# Nanobody mutations against a bacterial DUF615 domain-containing protein

Target, a DUF615 domain-containing protein: MRDDHGPDDESRQPEELKKSKTMRKKEMLELQKLGERLIDLPASYLKKSGIPGELLEAVLAAKKISTFGARKRQRQYIGAIMREVDPDLIRRTLDEFGQTAMK

Starting nanobody, numbered sequentially along the chain: EVQLVESGGGLVQPGGSLRLSCAASDYTLSSTIFGWYRQAPGKGREFVAAIASLGITAYADSVKGRFTISRDNSKNTVYLQMNSLRAEDTAVYYCAARDVEDLEFKYWGQGTQVTVSS

This is the structural model for those sequences.
Amino acid sequence: MRDDHGPDDESRQPEELKKSKTMRKKEMLELQKLGERLIDLPASYLKKSGIPGELLEAVLAAKKISTFGARKRQRQYIGAIMREVDPDLIRRTLDEFGQTAMK
Amino acid sequence: EVQLVESGGGLVQPGGSLRLSCAASDYTLSSTIFGWYRQAPGKGREFVAAIASLGITAYADSVKGRFTISRDNSKNTVYLQMNSLRAEDTAVYYCAARDVEDLEFKYWGQGTQVTVSS
């Protein structure tokens, strides 16, 4: 199997799949970081921001967690929810907070 | 109560640079937003920059690209790096702090004078 470049699978797909998995891992990490930033926003602001309800609840819960392990698990859960969320909505929410509420 | 002490002001030529420091004490690091405001003679106090605990920043349009706010939580210090200074940047600069859950900055330093003059 020296030149294993089957139709859309093995030799080309391993390299392409590896790059795709690396890009997806990087994207997932960036999504988690993006969602975690919401924890620093005021609860009153978050409730008015229009972010999806499941994300809102997860972020509000994270604000109440004081132990390191539980907080880390909650941050990972937020990351998972972020896979279902339009990240540009979250970026706009954070940017608007910076431009208006931080001033 | 939060206490804030600014330093680093002075006289500088147009195009020059200054770095302001704000030493902070008696605050909760993880929930405190720091800001810089300035007030020129005869004008109201104007927003310059702010930074939250996780690094979210905001800048006034007039200073974007020239000023950079940063914080060093290990030193309880907030910085304002001011580059490409102009005469209109002349003002008393105030460090300010608020809890993230508050709507307004409640704690203020005494101010440090920055004068940009040829």

All structures and effects on binding were computational predictions, and none was measured.

## Step 1: A52K and I56S

With A52K and I56S applied in CDR2, predicted binding was reduced. One mutation added a long, positive side chain and the other swapped a hydrophobic one for a small hydroxyl. Neither the starting design nor the variant had a reliable pose, so contacts could not explain the loss.

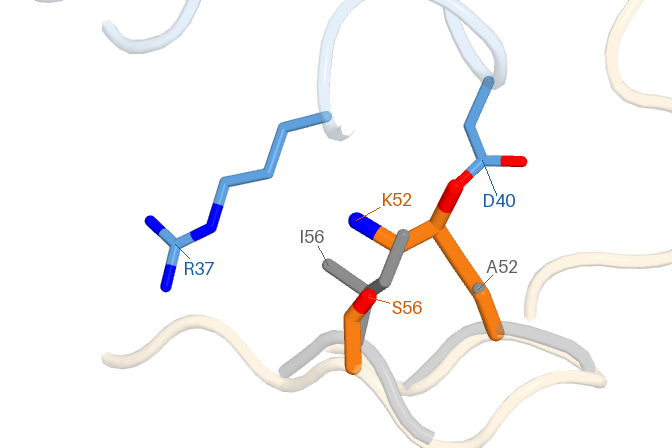
A52K and I56S with target Arg37 and Asp40, the old binder overlaid on the new pose (old side chains gray, new ones orange, target residues blue). Throughout, dashed lines are the polar contacts of just the one model drawn; some don't hold up in repeat predictions, and the text doesn't count them.

## Step 2: I56D

I56D was predicted to be affinity-reducing. It put a negative charge in place of a hydrophobic CDR2 side chain, and the binder's placement remained uncertain.

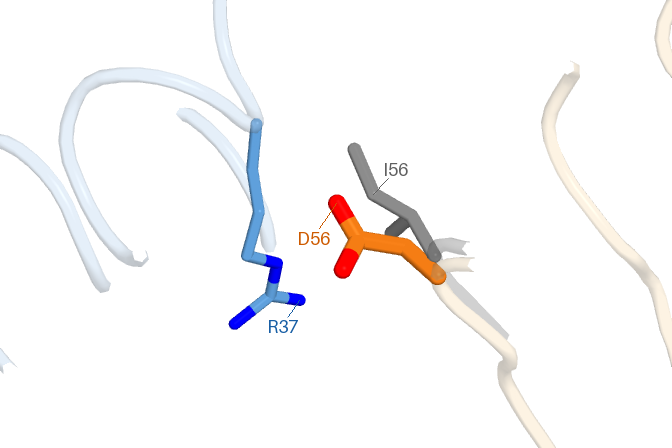
I56D with target Arg37, the old binder overlaid on the new pose.

## Step 3: E101Y

Next to the best design so far, still the starting sequence, the E101Y variant was predicted to bind worse. CDR3 traded a carboxylate for an aromatic ring, with no dependable contacts to interpret.

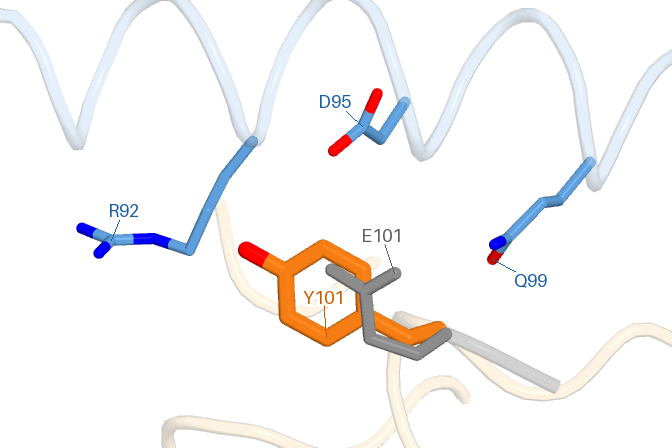
E101Y with target Arg92, Asp95 and Gln99, the old binder overlaid on the new pose.

## Step 4: E101F

E101F reduced predicted binding. The pose was again unsettled, but rings with and without a hydroxyl had now both fared worse than glutamate.

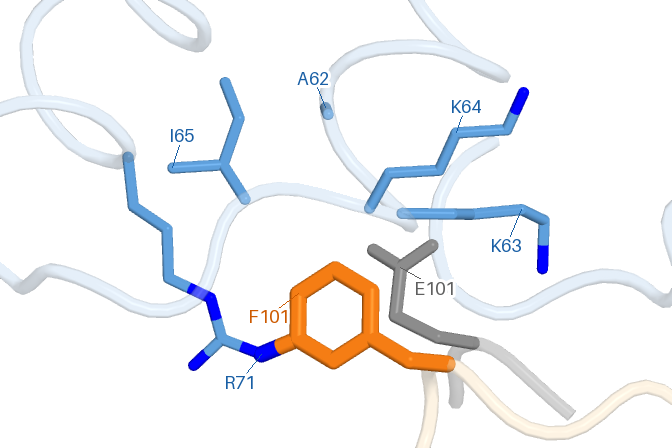
E101F with target Lys63, Lys64 and Arg71, the old binder overlaid on the new pose.

## Step 5: A52L

With A52L applied, binding was expected to weaken. Like lysine in step 1, leucine enlarged this CDR2 position, hinting that room was limited, though no trustworthy pose confirmed it.

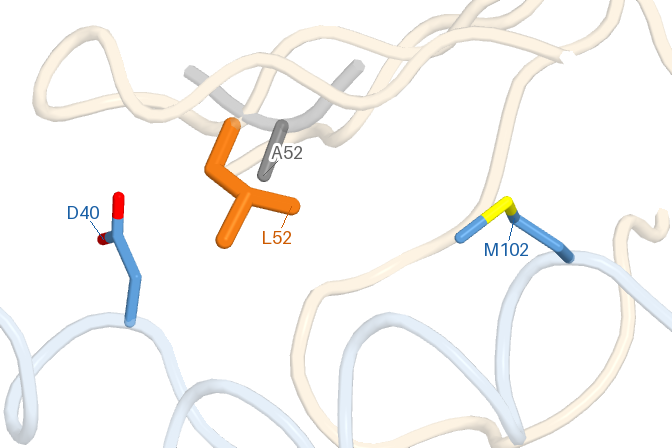
A52L with target Asp40 and Met102.

## Step 6: S30G

S30G was computed to be about affinity-neutral and was not kept. Removing this small CDR1 side chain left the binding mode unresolved.

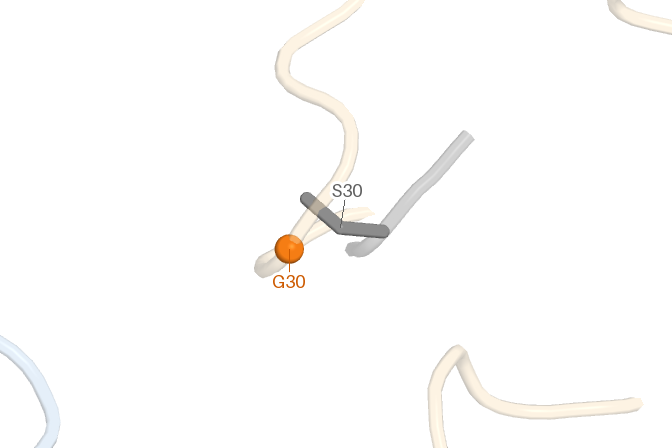
S30G, with no target residue near enough to draw.

## Step 7: A50V and S53D

Compared with the best design so far, the variant carrying A50V and S53D was predicted to bind worse. CDR2 gained branching and a negative charge together, and without a credible pose neither could be singled out.

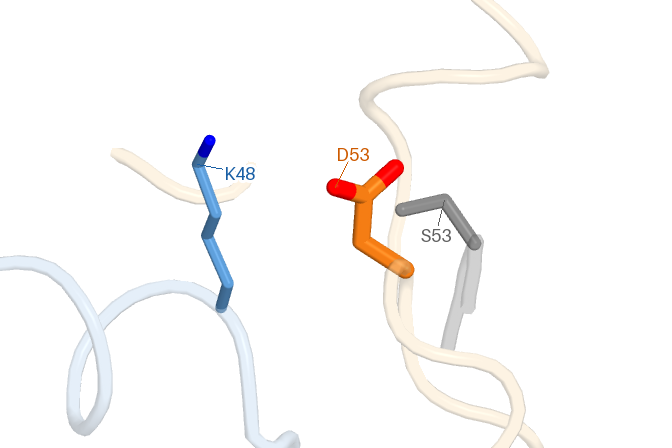
S53D with target Lys48, the old binder overlaid on the new pose.

## Step 8: E101S

E101S lowered predicted binding. A small polar residue had now lost out here just as the rings had, suggesting that glutamate's charge or reach mattered, although the pose stayed uncertain.

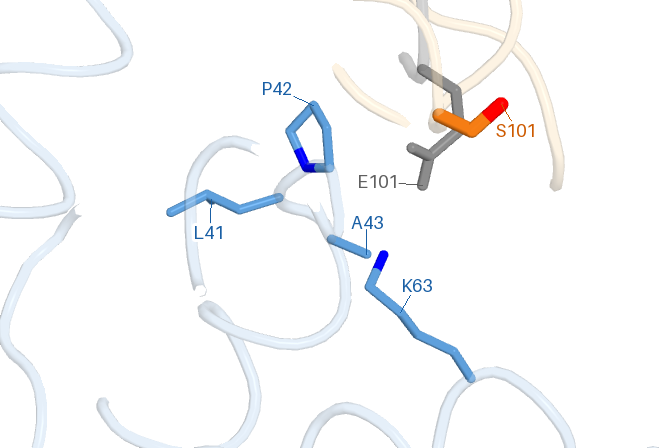
E101S with target Leu41, Pro42, Ala43 and Lys63.

## Step 9: S53M

With S53M applied, predicted binding was roughly maintained. The longer, flexible CDR2 side chain did not settle the pose, and serine stayed.

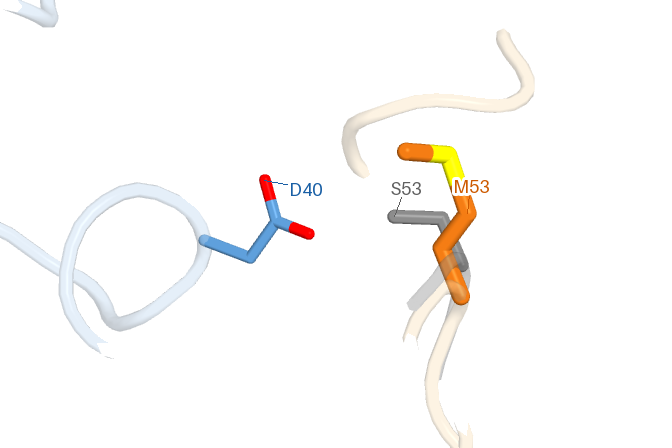
S53M with target Asp40.

## Step 10: R98Y

R98Y came out as affinity-reducing in the prediction. CDR3 lost a positive charge and several hydrogen-bond donors, but no reliable contacts showed whether that was the cause.

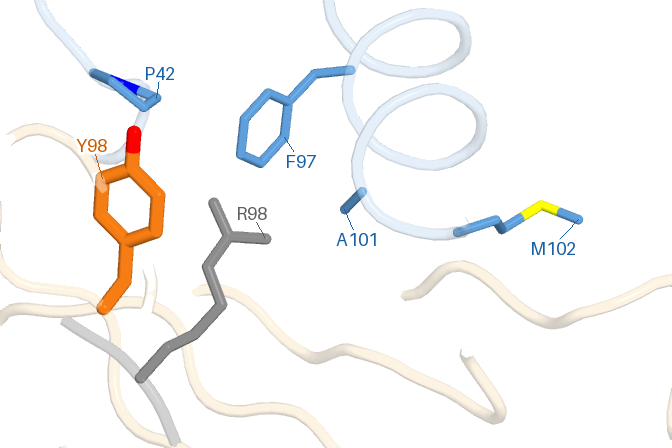
R98Y with target Pro42, Phe97, Ala101 and Met102.

## Step 11: Y59M

The Y59M variant was expected to bind about as well as the best design so far. Replacing this CDR2 ring with a flexible chain left the placement in doubt, and the mutation was set aside.

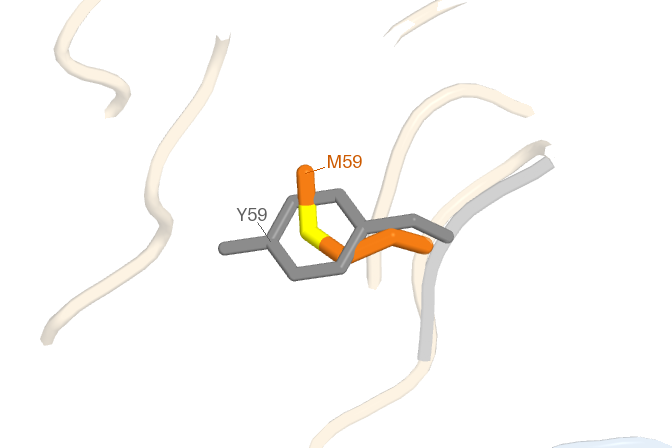
Y59M, with no target residue within drawing range.

## Step 12: I51L and Y59I

I51L and Y59I left predicted binding much as it was. These two aliphatic CDR2 replacements yielded no convincing pose, so the starting sequence remained the best design so far.

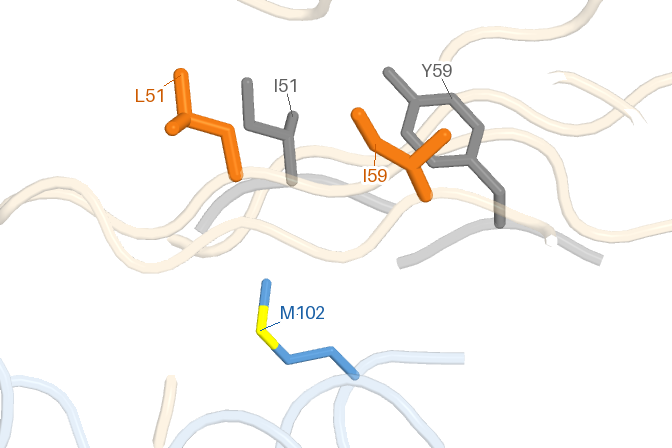
I51L and Y59I with target Met102.

## Step 13: L54Y

With L54Y applied, predicted binding was enhanced, and the mutation was carried forward. The leucine design had lacked a dependable pose, whereas this one had a defined site. Tyr54 in CDR2 lay against target Glu36, Arg37, Ile39, Asp40 and Arg75, and its backbone formed a hydrogen bond to Asp40.

Tyrosine plausibly suited this mostly charged helical patch better than leucine. Its broad ring can rest on the aliphatic portions of charged side chains while its hydroxyl tolerates polar surroundings.

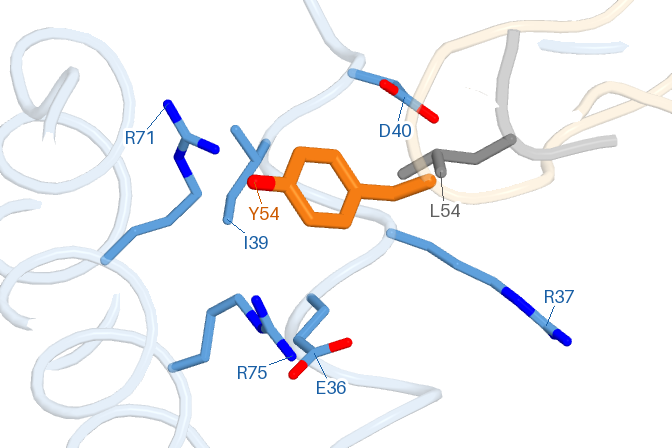
L54Y with target Glu36, Arg37, Ile39, Asp40, Arg71 and Arg75.

## Step 14: A52F and T57Y

A52F with T57Y was predicted to be strongly affinity-reducing. In the best design so far, the binder's Ala52 had sat against target Asp40, while Thr57 only grazed target Met102. With two large rings in CDR2, the pose was no longer reliable. Crowding beside Asp40 would fit the earlier losses with leucine and lysine at position 52, but T57Y could also have contributed.

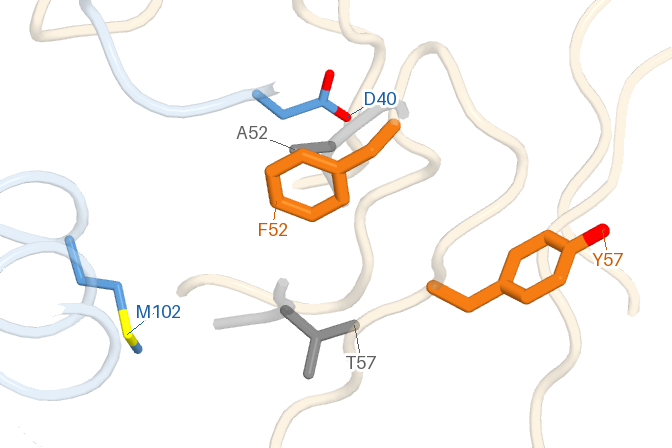
A52F and T57Y with target Asp40 and Met102.

## Step 15: I33A and V100T

Against the best design so far, the variant with I33A and V100T was computed to bind worse. Ile33 in CDR1 had packed against target Met102, and Val100 in CDR3 against target Asp40 and Leu41. Shortening the first and making the second polar left no well-defined pose. Both mutations probably gave up hydrophobic contact, though their effects could not be separated.

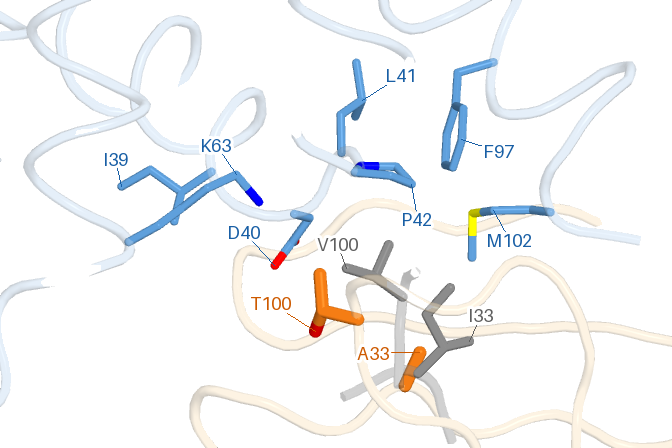
I33A and V100T with target Asp40, Leu41 and Met102.

## Step 16: S53F and Y54K

S53F and Y54K sharply reduced predicted binding. The binder's Ser53 and Tyr54 had both made backbone hydrogen bonds to target Asp40, and the variant could not be placed with confidence. Lysine removed the ring and may have been repelled by target Arg37 and Arg75. Phenylalanine may have disturbed the loop, although methionine at position 53 had been tolerated in the starting design.

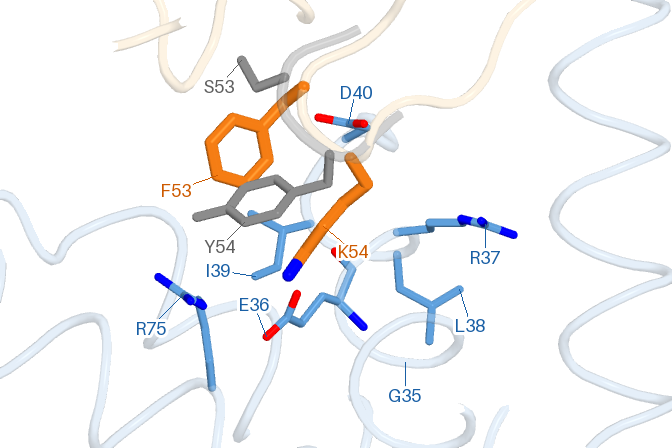
S53F and Y54K with target Glu36, Arg37, Asp40 and Arg75, the variant overlaid on the earlier design's pose.

## Step 17: I56T and Y59M

With I56T and Y59M applied, predicted binding improved, and both were kept. The binder's Ile56 had rested on target Arg37, Asp40, Leu94, Phe97 and Met102. Thr56 retained the packing with Asp40 and Met102 and added hydrogen bonds to Asp40 from both backbone and side chain. Nearby, the binder's Ala58 gained contact with Met102.

Met59 only brushed target Lys103, as tyrosine had, and Y59M alone had been neutral in step 11. Threonine was therefore the likelier source of the gain, though this step did not isolate it.

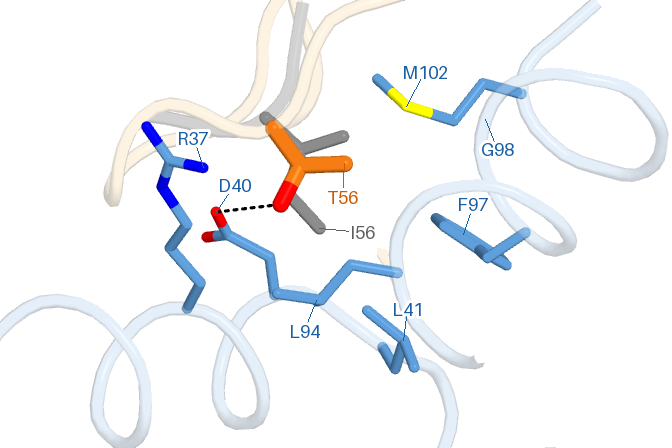
I56T with target Arg37, Asp40, Leu94, Phe97 and Met102.

## Step 18: A52G

A52G was predicted to be strongly affinity-enhancing and joined the best design so far. The binder's Ala52 had pressed against target Asp40, whereas Gly52 made only faint contact with Asp40 and Met102. Direct packing thus did not explain the gain. Removing the methyl group may have let CDR2 settle around Asp40, or allowed a more favorable backbone shape. Every larger residue tried here had been in a variant predicted to bind worse.

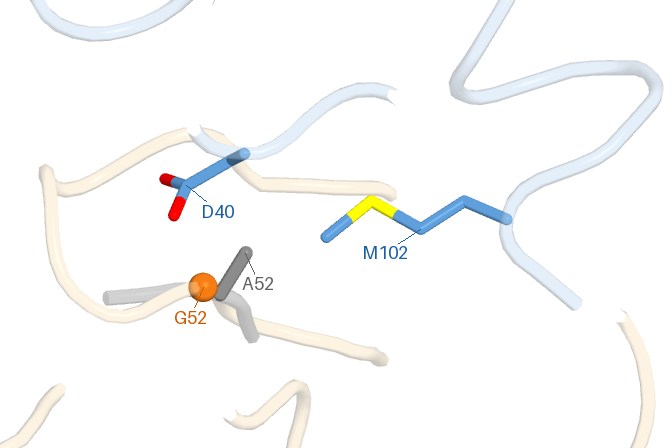
A52G with target Asp40 and Met102.

## Step 19: T56I

Next to the best design so far, the T56I variant was predicted to bind worse, so threonine stayed. The binder's Thr56 had been hydrogen-bonded to the side chain of target Asp40 and the backbone of target Arg37. Isoleucine kept its own backbone bond to Asp40 and the packing with Asp40 and Met102, and added contact with target Phe97, but lost both side-chain bonds. The binder's Tyr54 also exchanged packing on target Arg75 for a hydrogen bond to target Arg71.

This reversal isolated position 56 and suggested that the hydroxyl was worth more than extra hydrophobic contact. Polarity alone was apparently not enough: aspartate, which could repel Asp40, had fared worse in the starting design, as had serine when paired with A52K.

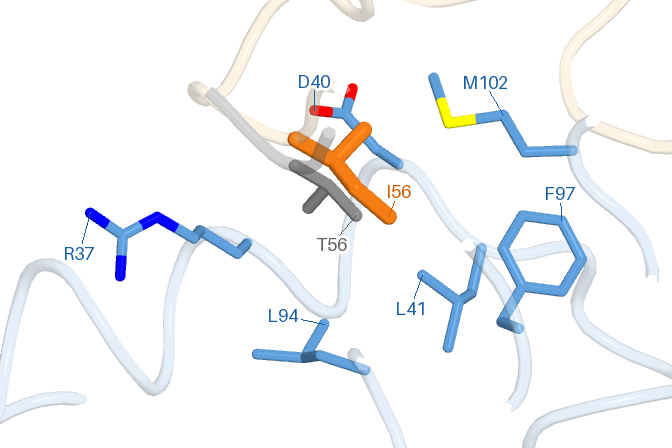
T56I with target Arg37, Asp40, Phe97 and Met102.

## The best design

The overall best design came from step 18 and carried A52G, L54Y, I56T and Y59M. It had a confidently modelled interface and was predicted to bind far better than the start.

Final nanobody: EVQLVESGGGLVQPGGSLRLSCAASDYTLSSTIFGWYRQAPGKGREFVAAIGSYGTTAMADSVKGRFTISRDNSKNTVYLQMNSLRAEDTAVYYCAARDVEDLEFKYWGQGTQVTVSS

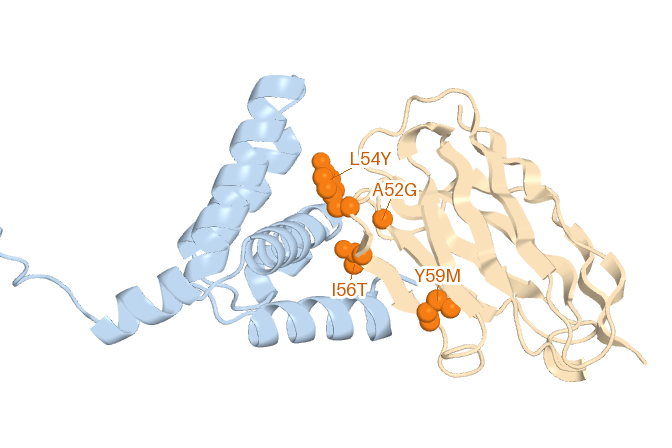
The whole final complex, with the target pale blue, the binder pale orange and side chains that differ from the start as orange spheres.

## What the predictions favored for this target

The predictions favored a CDR2 loop gathered around target Asp40, which took backbone hydrogen bonds from the binder's Ser53, Tyr54, Gly55 and Thr56. The preferred residues were glycine at 52, tyrosine at 54 to cover target Glu36, Ile39 and Arg75, and threonine at 56 to bond with both Asp40 and the Arg37 backbone.

Nonpolar side chains supported that core. The binder's Ile33, Ala50 and Ala58 met target Met102, Val100 met target Leu41, and framework Phe47 and CDR3 Phe105 flanked target Lys103. In CDR3, Arg98 hydrogen-bonded to the backbone of target Ala101. Glu101 lay against target Pro42, bonded to the Ala43 backbone and formed a salt bridge with Lys63. Those contacts may explain why every replacement at binder positions 98 and 101 lowered predicted binding, though all were tried before a reliable pose existed.

The predictions argued against bulk at binder position 52, isoleucine or aspartate at 56, and giving up Arg98 or Glu101. Lysine at 54 and weaker hydrophobic packing at 33 and 100 also looked unfavorable, but were tested only in paired mutations.